Tuning a helical minibinder against a DUF2344 protein

We start with a minibinder of 92 residues that lays its first and third helices against a largely helical patch of its target, with help from its loops and second helix. The target is a DUF2344 domain-containing protein from unclassified Candidatus Omnitrophota.

Here is the target: MYRINFVFTKTGMMKYISHLDLMRTLARAMRRAGLPLKLSEGFSPHPKLSLKRALKLGVESENEEGSIILSLPVPPDQFKEKLQPQLPEGIRIKDVHGNFN

And here is the starting design: NEEEKEEVSEEEIGEAYQKLMSAINSPEDADELTEKKFNKIAKYFSRFLKLIKKLSSKKYKEYLSQAGSFIRNHFDISKDEFEDILKEFESQ

In silico complex, binder last:
Amino acid sequence: MYRINFVFTKTGMMKYISHLDLMRTLARAMRRAGLPLKLSEGFSPHPKLSLKRALKLGVESENEEGSIILSLPVPPDQFKEKLQPQLPEGIRIKDVHGNFN
Amino acid sequence: NEEEKEEVSEEEIGEAYQKLMSAINSPEDADELTEKKFNKIAKYFSRFLKLIKKLSSKKYKEYLSQAGSFIRNHFDISKDEFEDILKEFESQ
Repeated sequence: MYRINFVFTKTGMMKYISHLDLMRTLARAMRRAGLPLKLSEGFSPHPKLSLKRALKLGVESENEEGSIILSLPVPPDQFKEKLQPQLPEGIRIKDVHGNFN
Repeated sequence: NEEEKEEVSEEEIGEAYQKLMSAINSPEDADELTEKKFNKIAKYFSRFLKLIKKLSSKKYKEYLSQAGSFIRNHFDISKDEFEDILKEFESQ
């Protein structure tokens, strides 16, 4: 099991996206990027994405934190390189750190 | 009336944008642009467009560009396809 921790922005019109829709947007972008996501079990499998906090609607941030579990290791620079083109304007990946466990 | 062009609050725009994003990200047809999802998006996009058209030309273009970028990215559609869809939204 491989965990990636990443820091991202939530700016511009993205400040108006709900927390749930932000999570959905990130997860969709990761799937589209071709990342080897570990999926949850059950009727509706989904990526194991976790965000550290939920911002109030209309609040911008330069330093939001999240994590995602991958089924295979991916170098942090490759993770960012693959993910960024799939994200809408206002969500920018800043820092990426990986832990192999 | 020029005053009406500047009376649209950020709260109204934010609420309209949030509803649009929720329609786009709804779980029912997450990765497909079904007829049902298209109609829901068209409804909320039209409401969003009506609000931002009251803004200055600069702000209108800025907000439209960001919303359009999200839609094109989410559904993996071209700029030409989006422009056709936008014309349909504007005719409502």

The binder's Tyr17, Phe48, Tyr63 and Gln66 gather around target Met13, and its Phe70 sits among target Met14, Ile17, Thr25 and Pro88. Beside this hydrophobic area lies a charged one, where binder Asn25 meets target Asp21 and Arg24, and binder Asp31 and Asp76 form salt bridges with target Arg28 and Arg32, respectively. All structures and binding effects here are model predictions, and experiments might disagree. Mutations are always in the binder and are made on the current lead, the best design so far.

Our first mutant, p.Pro27Trp/p.Phe70Thr, is a poorer predicted binder than the starting design. It cannot be placed reliably on the target, so we have no new contacts to read. Pro27 lay against target Arg24, and threonine probably cannot fill the hydrophobic space that Phe70 occupied, but either change could be responsible.

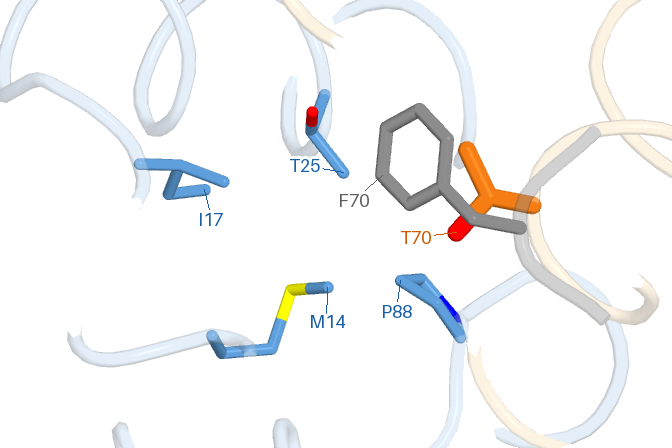
The mutation p.Phe70Thr is shown with the old side chain in gray, the new one in orange, and target Met14, Ile17, Thr25 and Pro88 in blue. Throughout, dashed lines are the polar contacts of just the one model drawn; a bond that most other predictions lack is treated as absent in the text.

Again from the starting design, p.Ile13Val/p.Met21Ala/p.Asn25Leu/p.Pro27Val is predicted to bind much more tightly, and it becomes the current lead. Surprisingly, the mutated positions touch the target less. Val13 only grazes target Met13, as before, Ala21 draws back from target Ile17, Leu25 keeps target Asp21 but leaves Arg24, and Val27 has no lasting partner. Elsewhere, binder Tyr17 reaches target Ile17 and binder Ser69 gains a hydrogen bond to the target's Glu89 backbone, while binder Gln66 and Phe70 shed some packing. Perhaps the helices settle better, though no single mutation can take the credit.

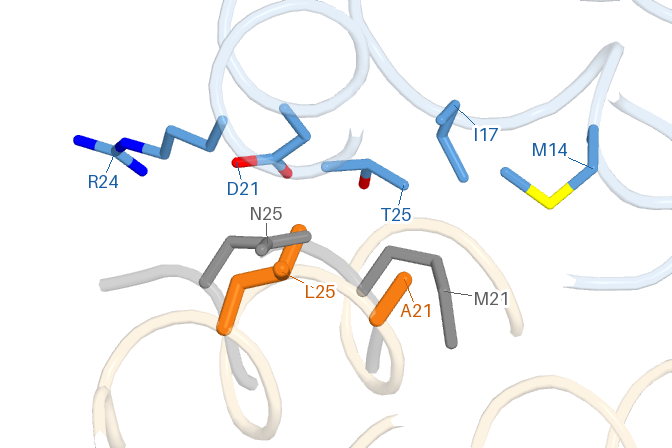
Here p.Asn25Leu and p.Met21Ala appear with target Met14, Ile17, Asp21, Arg24 and Thr25.

On that new background, p.Gly14Ile/p.Ser22Tyr/p.Leu25Lys/p.Ser69Lys is strongly disfavored by the calculation. No dependable binding arrangement emerges. Three small residues facing the target become bulky, including the hydrogen-bonding Ser69, and Lys25 would lie near target Arg24, so crowding and repulsion are both plausible.

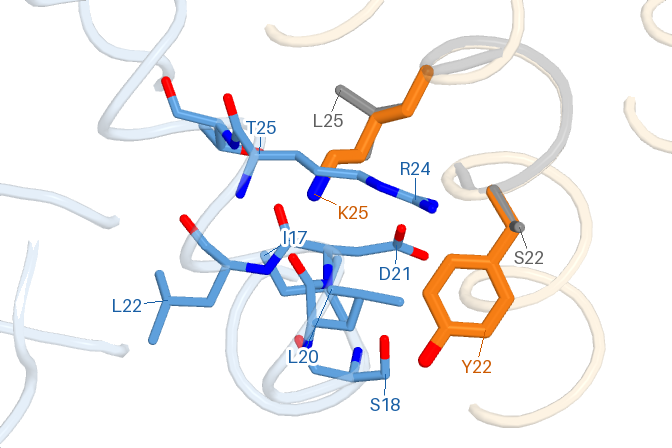
Laid onto the earlier design's pose, p.Leu25Lys and p.Ser22Tyr are seen near target Ile17, Asp21, Arg24 and Thr25.

Next, p.Gln18Phe/p.Asp29Glu is predicted to be deleterious. Phe18 keeps the contact with target Leu57 and adds Ser18. Glu29, at a previously unengaged position, leans on target Arg28 and forms a salt bridge with target Arg31. These added contacts do not explain the decline.

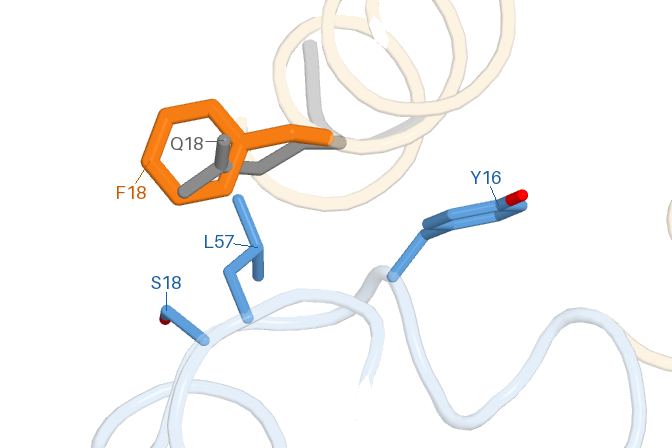
This is p.Gln18Phe beside target Tyr16, Ser18 and Leu57.

With p.Ser22Asp/p.Leu25Met/p.Tyr63His/p.Phe70His, we get a far poorer predicted binder. Asp22 makes a backbone hydrogen bond to target Asp21 but also brings two negative charges together. Met25 adds contact with target Arg24, His63 stays on target Met13, and His70 keeps target Met14 while losing Pro88. Repulsion and more polar rings on a hydrophobic surface are the likely costs.

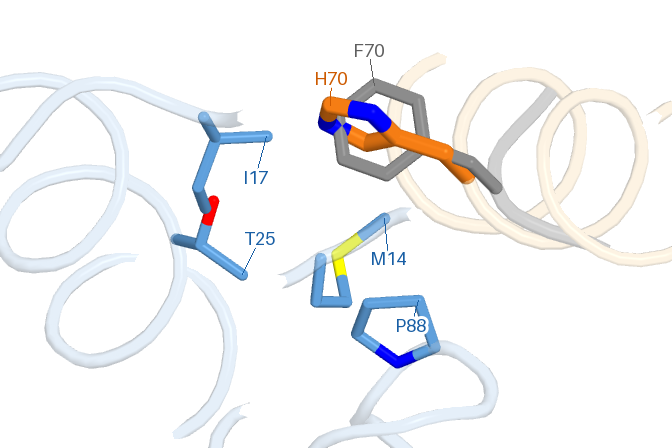
Target Met14, Ile17, Thr25 and Pro88 are drawn around p.Phe70His.

The mutant p.Glu10Ala/p.Gly14Ala/p.Ser65Arg/p.Phe70Tyr is predicted to bind more weakly than the current lead. Ala14 rests against target Tyr16, Arg65 pairs with target Glu89, and Tyr70 adds contact with target Ile17 and a hydrogen bond to target Thr25. The visible loss is the hydrogen bond from binder Glu10 to target Tyr16. Burying the new hydroxyl may also cost something, but the contacts leave the cause open.

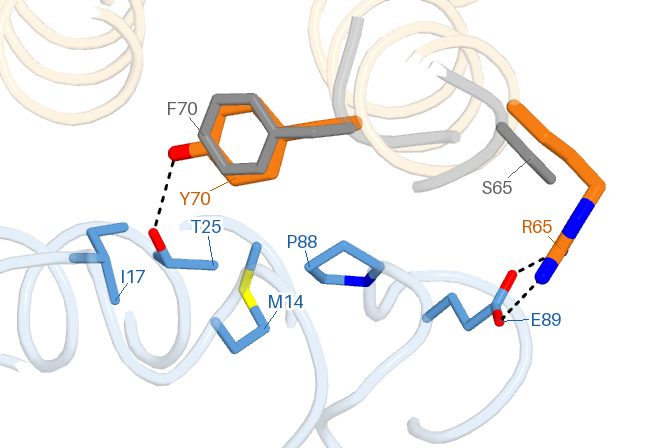
We see p.Phe70Tyr and p.Ser65Arg with target Met14, Ile17, Thr25, Pro88 and Glu89.

For p.Ser22Tyr/p.Gln66Phe/p.Asn73Tyr/p.His74Trp, the prediction is much weaker binding. The binder's placement becomes uncertain. In the current lead, Gln66 and Asn73 hydrogen-bond to the target backbone at Met13 and Gln86, and His74 lies along target Arg28. Four large aromatic side chains may be more than this surface can accommodate.

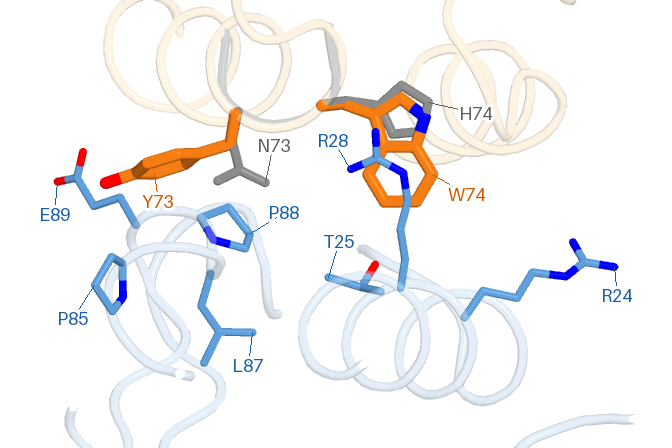
Overlaid on the earlier design's pose, p.Asn73Tyr and p.His74Trp are shown near target Thr25, Arg28, Pro85, Leu87 and Pro88.

Now take p.Glu28Asp/p.Asp29Ser/p.Ser65Gln/p.Ser69Phe, which the calculation disfavors. Asp28 adds a salt bridge with target Arg31, while Ser29 and Gln65 find no stable partner. Phe69 trades the hydrogen bond to the target's Glu89 backbone for contact with target Pro88, and binder Tyr17 leaves target Ile17. Both lost interactions arrived with the current lead, which suggests they matter.

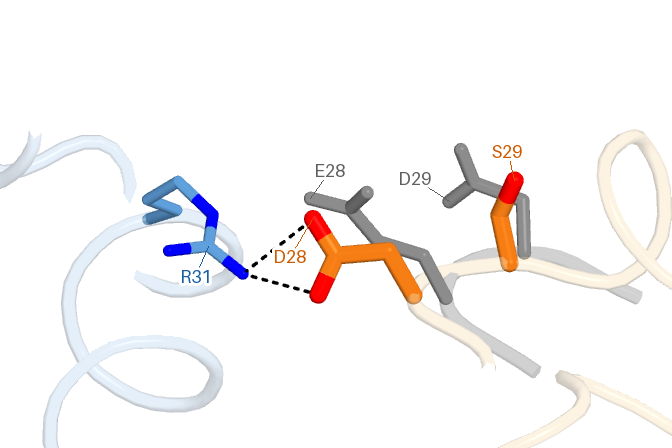
The mutations p.Glu28Asp and p.Asp29Ser are drawn with target Arg31.

The pair p.Tyr17Phe/p.Asn73Lys is predicted to be beneficial, and both mutations join the current lead. Without the hydroxyl, Phe17 touches target Met14 as well as Met13 and Ile17, all nonpolar partners. Where Asn73 bonded to the target backbone at Gln86, Lys73 bonds at Pro85 and lays its long chain along target Gln86 and Leu87. Binder Ser69 also gains packing with target Glu89, and binder His74 gains a hydrogen bond to target Arg28. Either mutation, or both, could drive the improvement.

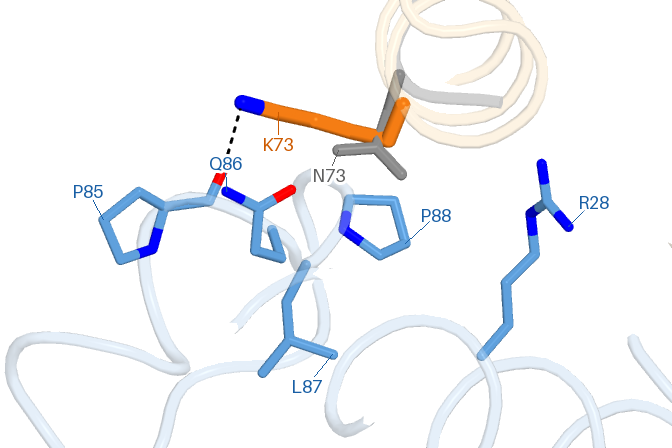
Here is p.Asn73Lys among target Arg28, Pro85, Gln86, Leu87 and Pro88.

Built on this lead, p.Gly14Val/p.Tyr63Leu is a much poorer predicted binder. Val14 presses against target Tyr16, and binder Gln18 moves from target Leu57 to the backbone of that tyrosine. Leu63 still touches target Met13. Valine may nudge the first helix out of place, or leucine may cover the methionine less well than an aromatic ring does.

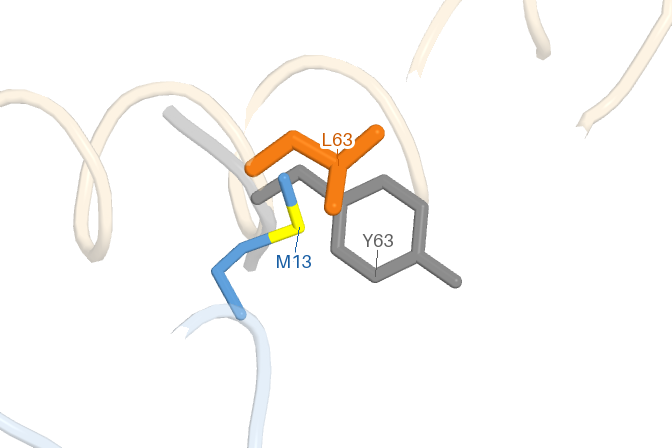
This view shows p.Tyr63Leu next to target Met13.

Then comes p.Val27Leu/p.Asp29Glu/p.Gln66Met/p.Lys73Phe, predicted to be strongly deleterious. The backbone of Leu27 bonds to target Arg28, and Glu29 pairs with target Arg32. Met66 and Phe73 still touch the target, but their side chains no longer bond to its backbone at Met13 and Pro85, and binder Ser69 lets go of target Glu89. The combined loss of these third-helix anchors probably outweighs the gains in the loop.

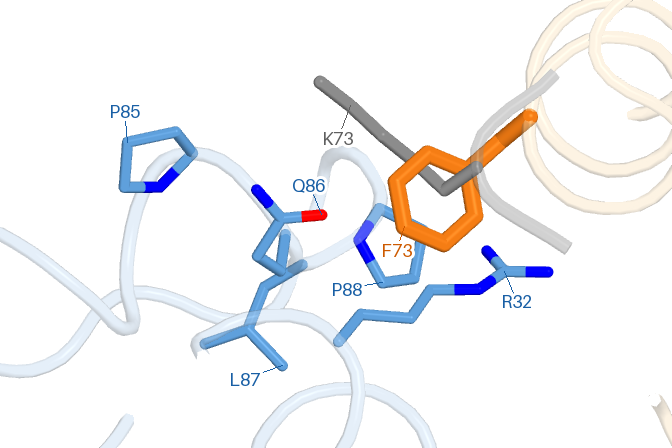
Target Arg32, Pro85, Gln86, Leu87 and Pro88 accompany p.Lys73Phe.

The combination p.Leu25Ile/p.Glu28His/p.Gln66Gly/p.His74Met is predicted to be neutral, so the current lead stays. Ile25 touches target Asp21 and Arg24, as Leu25 now does, and both His28 and Met74 engage target Arg28. Gly66 gives up the bond to the target's Met13 backbone, while binder Asp29 gains a salt bridge with target Arg24. Either Gln66 is dispensable or the new contacts compensate.

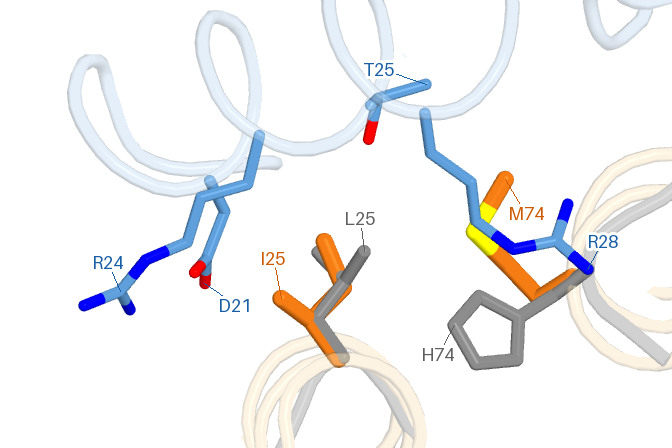
We see p.Leu25Ile and p.His74Met with target Asp21, Arg24, Thr25 and Arg28.

With p.Gln18His/p.Asp76Glu, predicted binding is about unchanged, and neither mutation is kept. His18 retains target Leu57 and adds a bond to the target's Tyr16 backbone. Glu76 preserves the salt bridge with target Arg32, which seems to accept either acid.

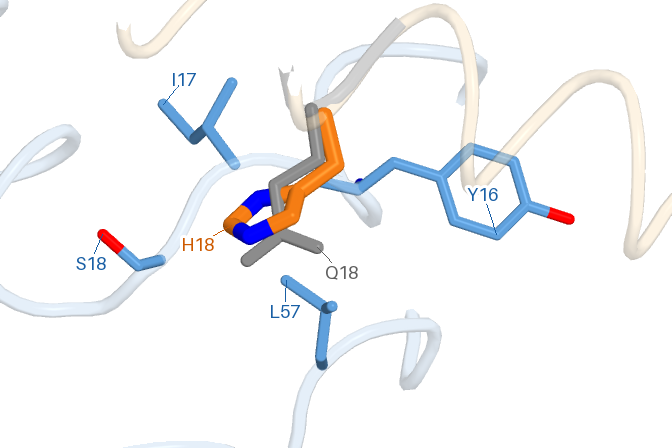
The mutation p.Gln18His appears with target Tyr16, Ile17, Ser18 and Leu57.

As for p.Ala21Leu/p.Phe48Tyr/p.Phe70Glu/p.His74Leu, the calculation disfavors it heavily. Leu21 reaches target Met14 and Ile17, but Tyr48 leaves target Met13, Glu70 loses target Met14, and Leu74 only brushes target Arg28. Binder Ser69 again parts from target Glu89. A charge at the hydrophobic site of Phe70 is one likely culprit among several.

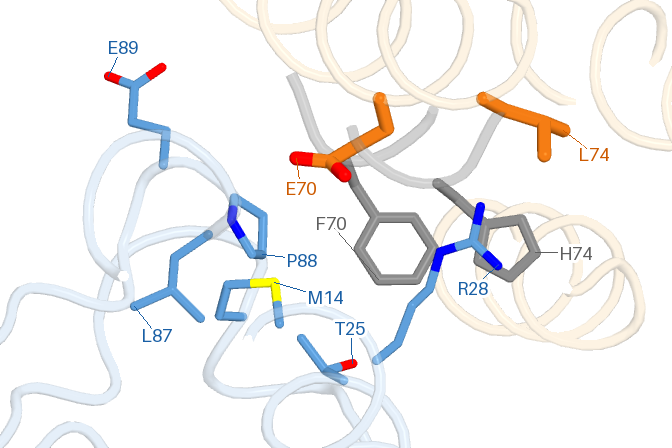
Here p.Phe70Glu and p.His74Leu are drawn with target Met14, Thr25, Arg28, Leu87, Pro88 and Glu89.

The mutant p.Gln18His/p.Asp29Arg is neither favored nor disfavored by the calculation, and it is set aside. His18 again keeps target Leu57 and bonds to the target's Tyr16 backbone, with no apparent benefit. Arg29, like the aspartate it replaces, makes no persistent contact, which may be why reversing the charge is tolerated.

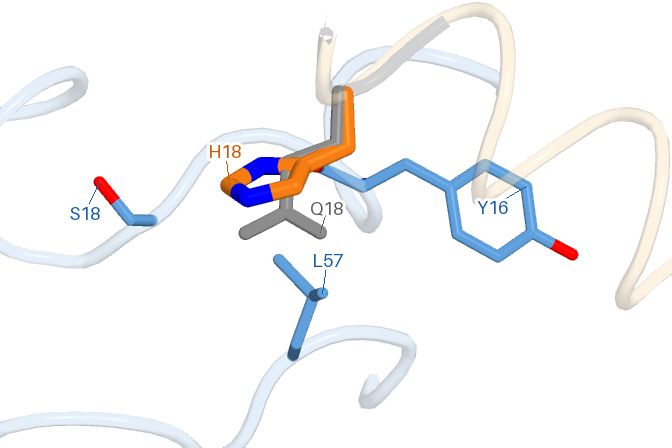
Target Tyr16, Ser18 and Leu57 are shown around p.Gln18His.

Moving to p.Glu10Lys/p.Val13Glu/p.Gln18Phe/p.Glu28Arg, we find it is predicted to bind far more weakly. There is no trustworthy complex to inspect. Binder Val13 sits against target Met13 in the current lead, so glutamate would put a charge on a nonpolar surface, though the two charge reversals or Phe18 could contribute.

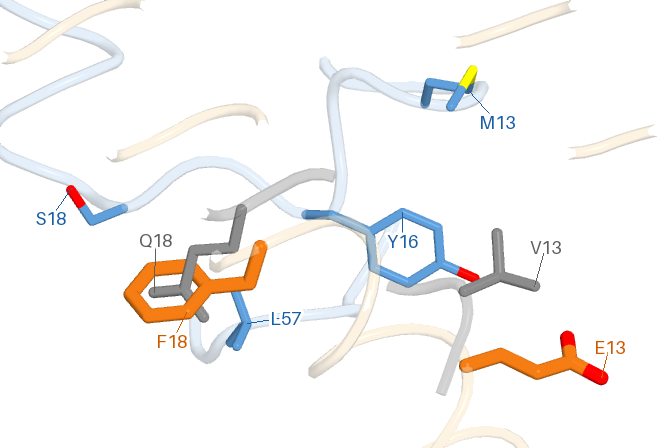
This view has p.Gln18Phe and p.Val13Glu with target Met13, Tyr16, Ser18 and Leu57.

The pair p.Phe17His/p.Phe70Val gives a far poorer predicted binder. His17 stays on target Met13 and bonds to its backbone, but loses target Met14 and Ile17. Val70 keeps only target Pro88. Both phenylalanines covered target Met14, and a hydrogen bond apparently cannot replace that burial.

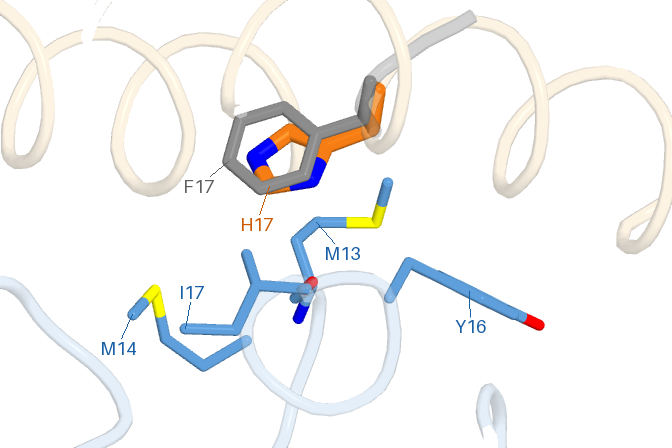
Here is p.Phe17His beside target Met13, Met14, Tyr16 and Ile17.

The best design overall therefore carries p.Ile13Val/p.Tyr17Phe/p.Met21Ala/p.Asn25Leu/p.Pro27Val/p.Asn73Lys. It is predicted to bind much more tightly than the starting design, and its interface is modelled with confidence.

Its sequence is: NEEEKEEVSEEEVGEAFQKLASAILSVEDADELTEKKFNKIAKYFSRFLKLIKKLSSKKYKEYLSQAGSFIRKHFDISKDEFEDILKEFESQ

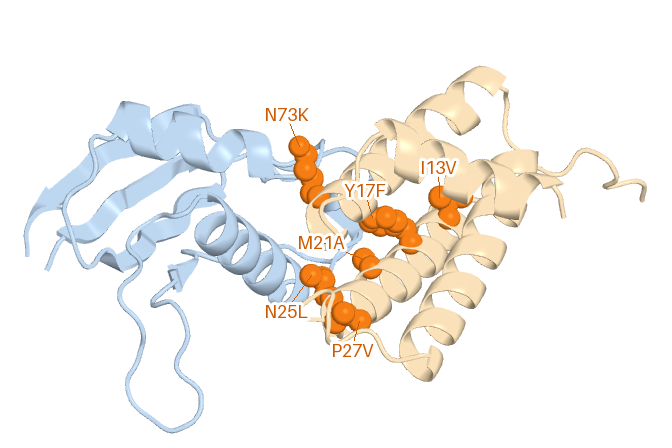
The whole complex is shown with the target in pale blue, the binder in pale orange, and the side chains that differ from the start as orange spheres.

So what does this target want? Since mutations always came in groups, the lessons for single positions are inferences. The predictions favor hydrophobic, mostly aromatic cover for target Met13, Met14, Ile17 and Pro88, supplied by binder Val13, Phe17, Phe48, Tyr63 and Phe70. They favor side chains that hydrogen-bond to the target backbone, notably binder Ser69 and Lys73, with Gln66 more negotiable. Along the charged area, they favor a branched aliphatic residue at binder position 25, histidine or methionine at 74 against target Arg28, and an acid at 76 for target Arg32. Binder position 18 accepts glutamine or histidine beside target Leu57.

The predictions also favor keeping binder positions 14, 21 and 22 small. They argue against charges in the hydrophobic patch, an acid beside target Asp21, replacing Tyr63 or Phe70 of the binder, and swapping its backbone-bonding side chains for bulky rings. Extra salt bridges never came with a predicted improvement here, so a longer list of contacts is a poor guide to what the calculation will favor.